# Minibinder design against a DUF1398 domain-containing protein

The target is a DUF1398 domain-containing protein from Alphaproteobacteria.

Target sequence: MTEEQKAVALACLRGAEDDSIAFPDGVGRLLAAGFERYAIDYARATAFYYLPSGESVELSANRIDAVIGERLDVIALRAAITEAQANGPDYSYARFSMKAMTAGCAGYLVSFSGRRALYWGRTGETHVEHFPD

Starting binder sequence: HHHEESEEEVEIDREILRILARILSILNRIINRLKRRLREDGKASDEAYRLLFDLNRIYWDLFRIYYEVRERLERR

All structures and binding effects on this page are computed predictions, and none has been measured.

## 1. S25A + R39H

The S25A + R39H variant is predicted to bind far more weakly than the baseline, here the starting design. Binder R39 packs against target P89 and hydrogen-bonds to its backbone; H39 trades both contacts for a hydrogen bond to target D90. Binder position 25 only grazes the target either way. Losing the hold on P89 is a plausible cause, but neither mutation is tested alone.

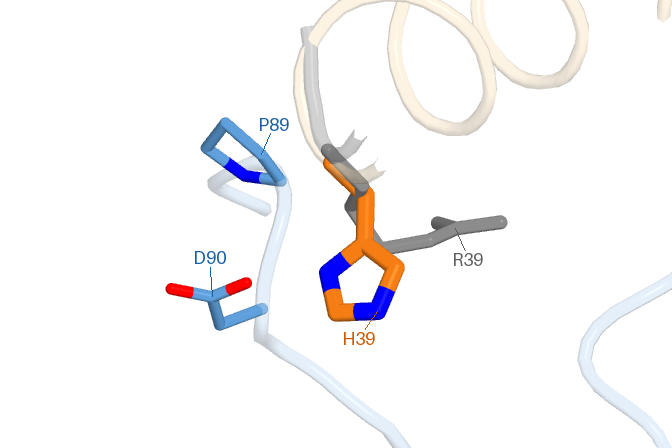
R39H beside target P89 and D90, with the old side chain in gray, the new one in orange and target residues in blue. Throughout, dashed lines are the polar contacts of just the one model drawn; the text goes by what most predictions agree on, which may be fewer bonds.

## 2. N28M

N28M is classed as strongly affinity-reducing in the prediction. Binder N28, on helix 1, hydrogen-bonds to the backbone of target S20 and A22. The variant has no reliable pose, but methionine's longer, nonpolar side chain probably cannot satisfy those backbone groups.

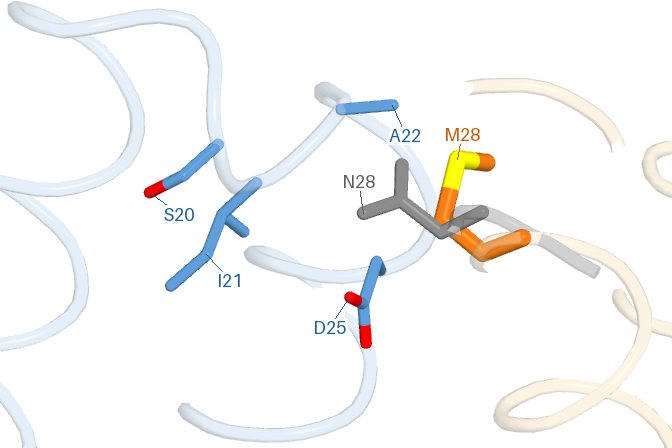
N28M with target S20, I21, A22 and D25.

## 3. W60F

W60F loses heavily in predicted binding. Binder W60, on helix 2, rests against target F23, P24, Q85 and P132 and hydrogen-bonds to the Q85 backbone. The variant cannot be placed with confidence. Phenylalanine is smaller and lacks the indole NH, so both packing and hydrogen bonding may suffer.

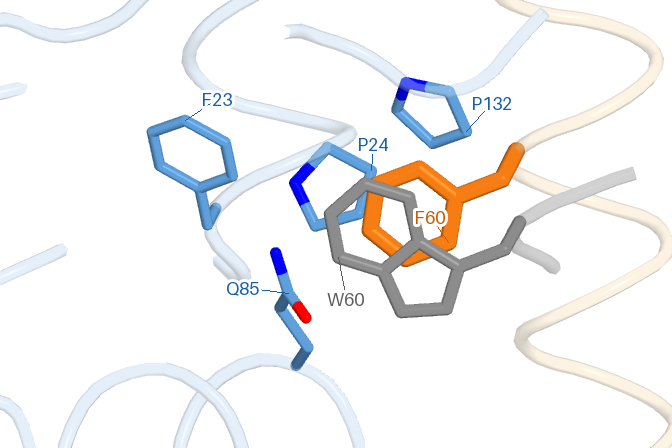
W60F with target F23, P24, Q85 and P132.

## 4. R64E

The R64E variant's predicted affinity falls sharply. Binder R64 lies against target D133, and the mutation leaves the binding pose uncertain. Repulsion between the new glutamate and that aspartate is a likely reason.

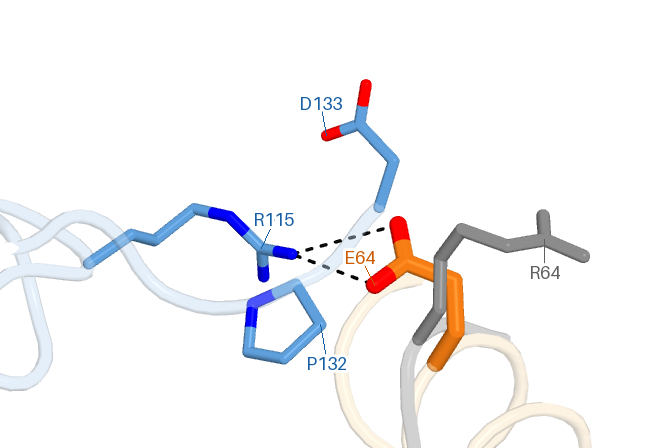
R64E with target R115, P132 and D133.

## 5. L38Y

The L38Y variant is predicted to associate far less readily than the baseline. Binder L38 packs against target P89, alongside binder R39, Y49 and L52. No dependable pose emerges, perhaps because tyrosine is too bulky for this cluster.

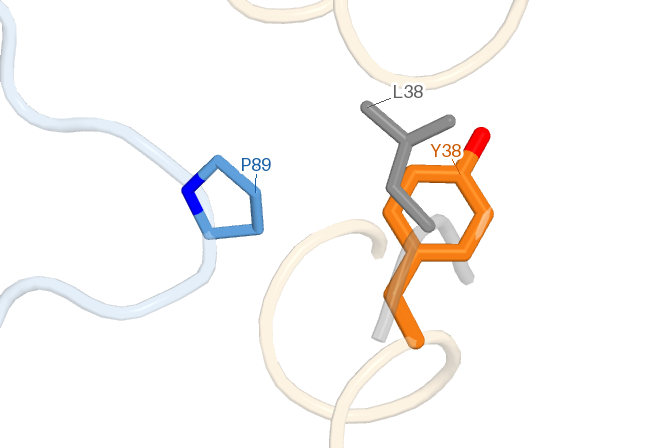
L38Y with target P89.

## 6. Y59I

Swapped into the baseline, Y59I boosts predicted binding. Binder Y59 touches target A22 and P24 and hydrogen-bonds to the backbone of target D25, whereas I59 keeps only P24. Binder F63 and Y66 gain packing on target L31, while binder W60 loses target Q85 and binder Y67 loses target F131. The smaller side chain may let helix 2 settle differently, though the contacts alone show no obvious net gain. Y59I joins the baseline.

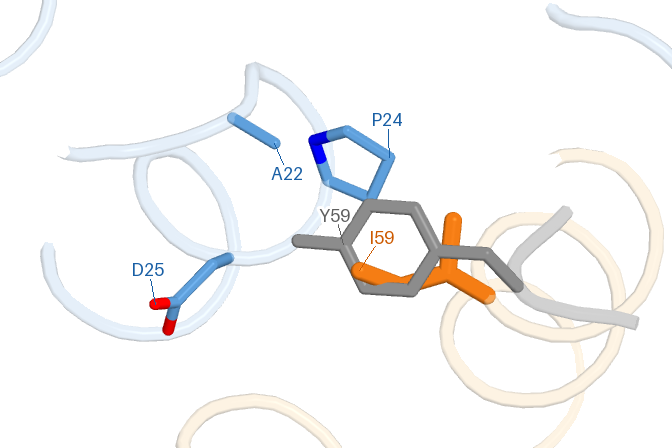
Y59I with target A22, P24 and D25.

## 7. K35R

The K35R variant is predicted to bind about as strongly as the baseline. Binder K35 hydrogen-bonds to target N87 and packs along that loop. R35 instead bonds to the backbone of target N87, G88 and Y91, still packing on N87 and P89. Either long, basic side chain seems to suit the loop, and K35 stays.

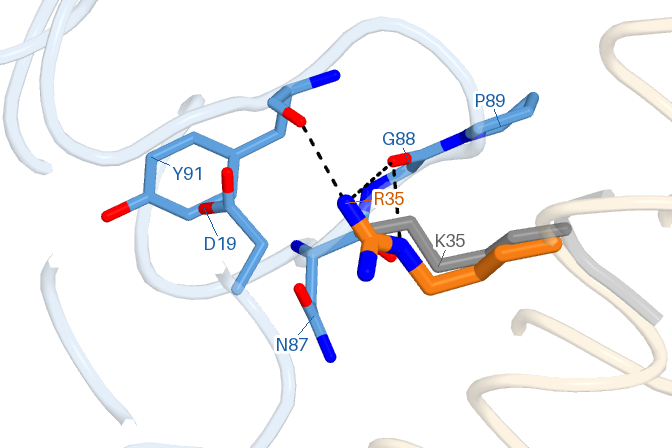
K35R with target D19, N87, G88, P89 and Y91.

## 8. S25N + R64F

S25N + R64F falls in the affinity-reducing class of predictions. Binder R64 now only brushes target D133, whereas F64 packs on target F131 and P132. Binder position 25 remains marginal. The added packing does not explain the decline, which could come from either mutation.

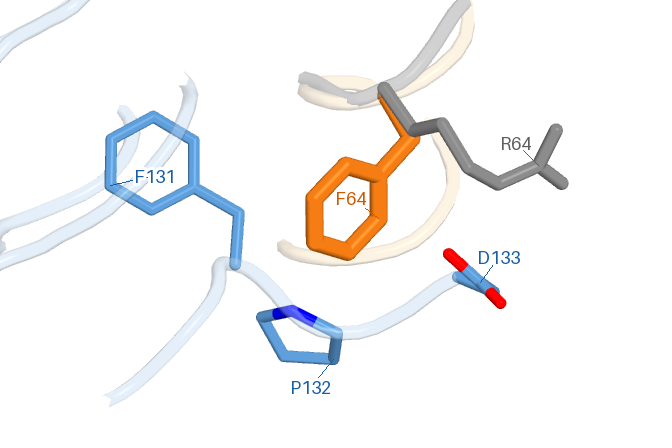
R64F with target F131, P132 and D133.

## 9. R64Q

R64Q counts as roughly neutral for predicted binding. Binder Q64 exchanges a faint contact with target D133 for equally faint ones with target R115 and P132. Taken with R64E, this suggests that a positive charge is optional here and a negative one unwelcome. The baseline keeps R64.

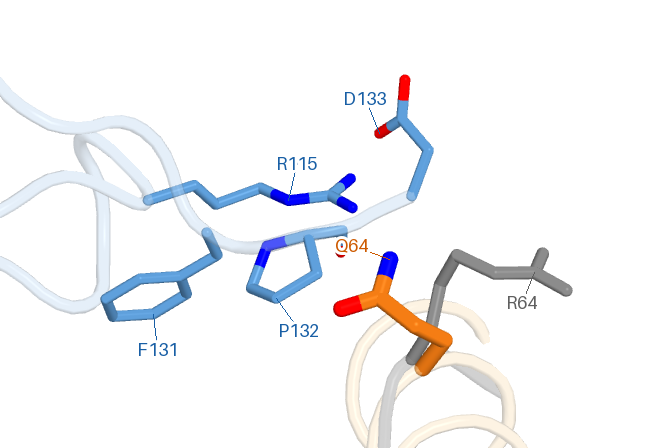
R64Q with target R115, F131, P132 and D133.

## 10. L38K + L52T

The L38K + L52T variant's predicted affinity drops steeply. Both new side chains still touch target P89, but binder position 52 loses target G88, and binder R39 loses its hold on P89. New contacts from binder F53 to target A86 and G88 do not compensate. Making both leucines polar probably weakens the hydrophobic surround of the proline, though their separate shares are unknown.

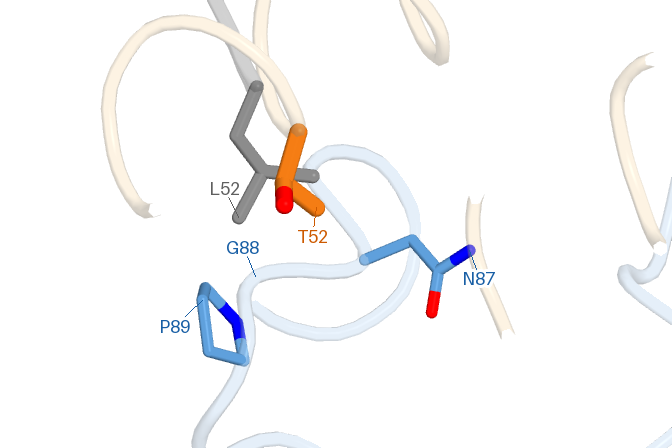
L52T with target N87, G88 and P89.

## 11. R39Y

The R39Y variant is expected to associate much less readily than the baseline. Binder R39 both packs on target P89 and bonds to its backbone, and the tyrosine variant yields no trustworthy pose. As with histidine in candidate 1, a rigid ring may be unable to do both jobs of the flexible arginine.

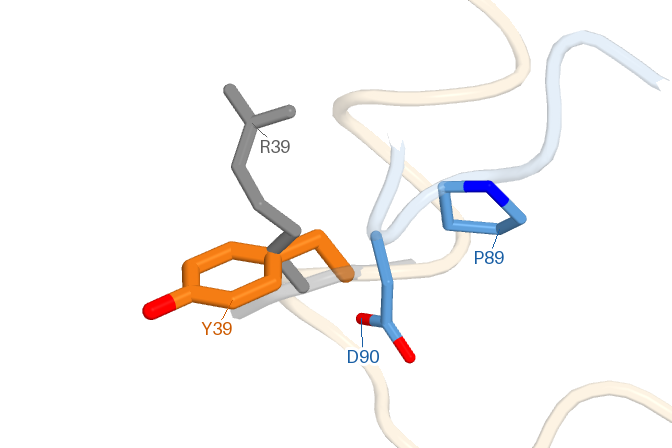
R39Y with target P89 and D90.

## 12. N28E

Introduced into the baseline, N28E severely impairs predicted binding. Binder N28 bonds to the backbone of target S20 and A22 and packs on target I21 and D25. The variant's pose is unresolved. Glutamate is longer, cannot donate side-chain hydrogen bonds and may be repelled by D25.

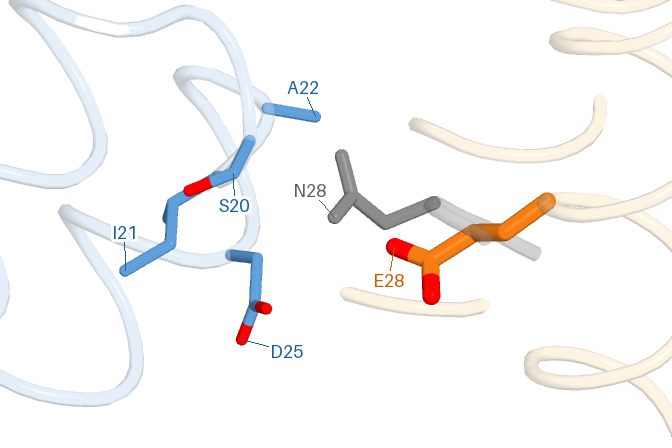
N28E with target S20, I21, A22 and D25.

## 13. L52E

In the L52E variant, the predicted interaction is much weaker than in the baseline. Binder L52 covers target G88 and P89, and no convincing pose is found with glutamate there. Burying a charge against this uncharged turn is probably costly.

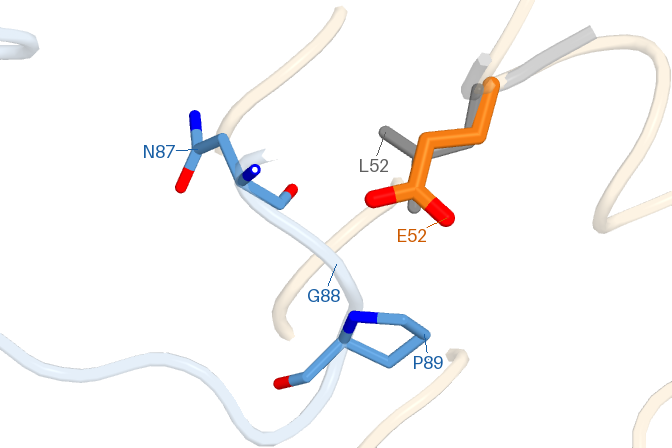
L52E with target N87, G88 and P89, the variant laid onto the earlier design's pose.

## 14. N28S

The prediction classes N28S as affinity-enhancing. Binder S28 gives up target S20 and I21, but keeps the hydrogen bond to the A22 backbone and adds one to target D25. Binder N32 gains packing on target S20. Given the methionine and glutamate results, this site appears to favor a small hydrogen-bond donor. N28S joins Y59I in the baseline.

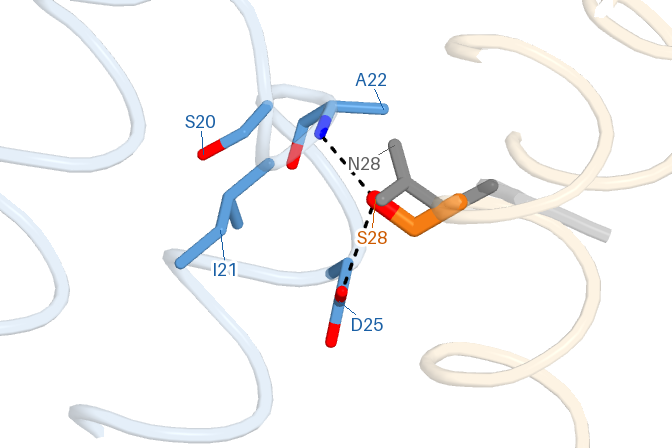
N28S with target S20, I21, A22 and D25.

## 15. D41N

D41N comes out about even in predicted binding. Binder position 41 lies in a loop and makes no lasting target contact as either residue, which probably explains why removing its charge matters little. The mutation is not kept.

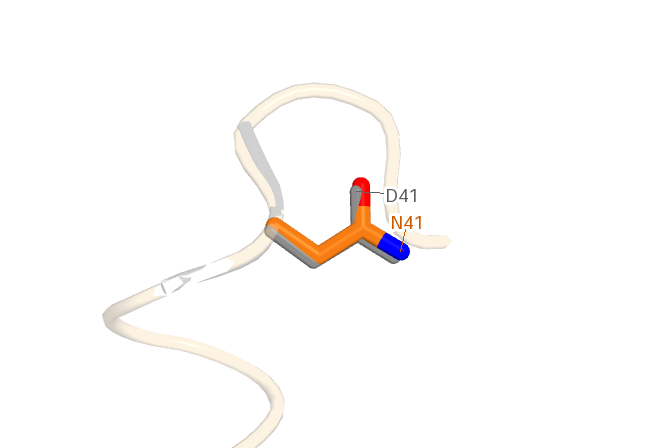
D41N, with no target residue near enough to draw.

## 16. L24M

The L24M variant's predicted affinity is essentially maintained. Binder L24 packs on target D25, while M24 only skims target P24 and D25. A flexible nonpolar substitute seems acceptable here, but the baseline retains leucine.

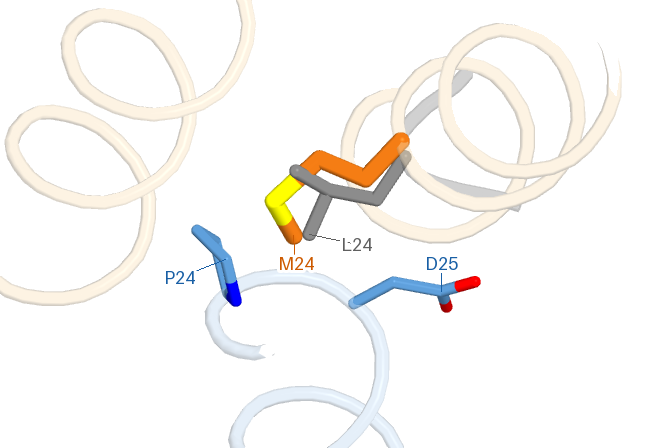
L24M with target P24 and D25.

## 17. L24H

The L24H variant is predicted to associate less readily than the baseline. Binder H24 packs on target D25 just as leucine does, so the contacts do not account for the loss. Histidine's greater polarity or lower helix propensity might contribute.

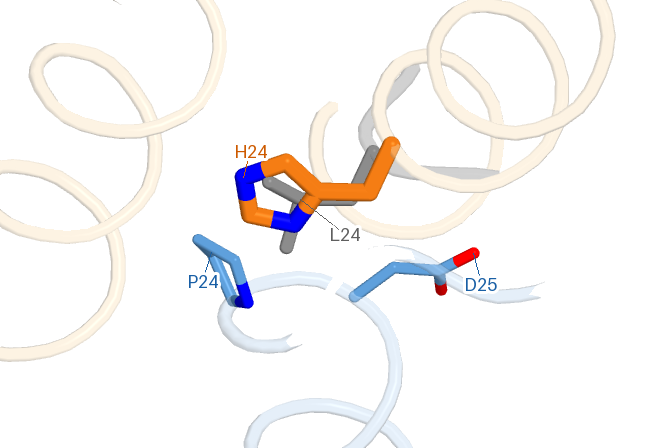
L24H with target P24 and D25.

## 18. Y67L + R70H

Added to the baseline, Y67L + R70H improves predicted binding. Binder Y67 packs on target R115 and hydrogen-bonds to the backbone of target S113; L67 drops that bond, keeps R115 and adds packing on target F131. Binder H70 still packs on target L31 but lacks arginine's bond to its backbone. A closer hydrophobic fit may outweigh the lost hydrogen bonds, though neither mutation can be credited alone. Both are carried forward.

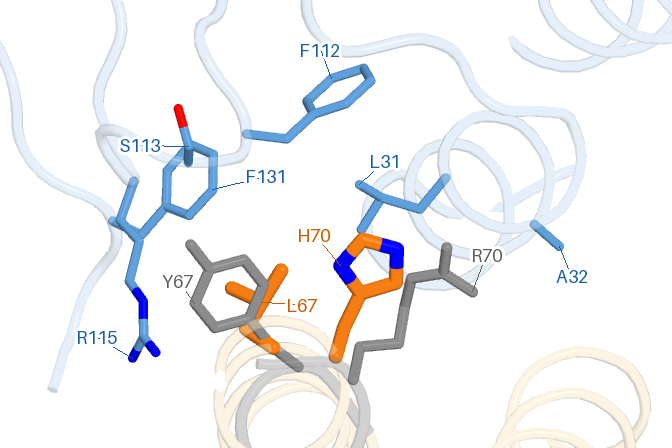
Y67L + R70H with target L31, A32, F112, S113, R115 and F131.

## Final design

The best design combines N28S + Y59I + Y67L + R70H. It is predicted to bind far better than the starting design, with a confidently modelled interface.

Final binder sequence: HHHEESEEEVEIDREILRILARILSILSRIINRLKRRLREDGKASDEAYRLLFDLNRIIWDLFRIYLEVHERLERR

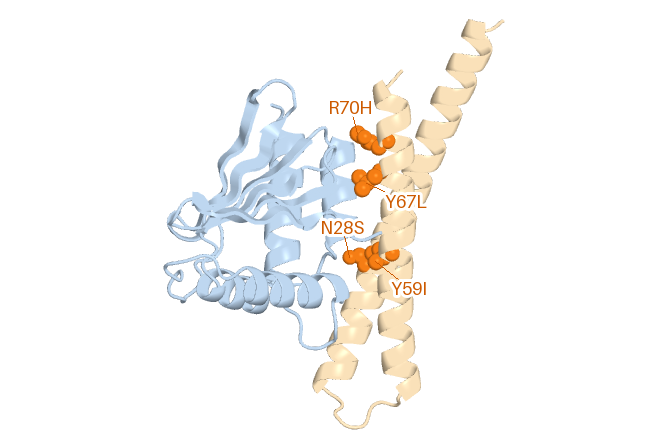
The final complex, with the target in pale blue, the binder in pale orange and side chains that differ from the start as orange spheres.

## What the target wants from a binder

Around target N87 to P89, the predictions favor leucines at binder positions 38 and 52, arginine at 39 and lysine or arginine at 35. Binder Y49 and N56 also contact this loop but are untested. Candidates with rings at 38 or 39, or polar replacements for the leucines, fare much worse.

On the hydrophobic surface formed by target F23, P24, V27, L31 and F131, the predictions favor keeping binder W60 and placing the compact I59 beside it. L67 and H70 are favored as a pair. Binder F63 and Y66 add packing and binder E71 forms a salt bridge with target R115, though these three are also untested.

Near target A22 and D25, the predictions favor a small hydrogen-bond donor at binder position 28, with serine the best tried, and leucine or methionine over histidine at 24. They disfavor long side chains at 28, phenylalanine at 60, and glutamate at 28, 52 or 64.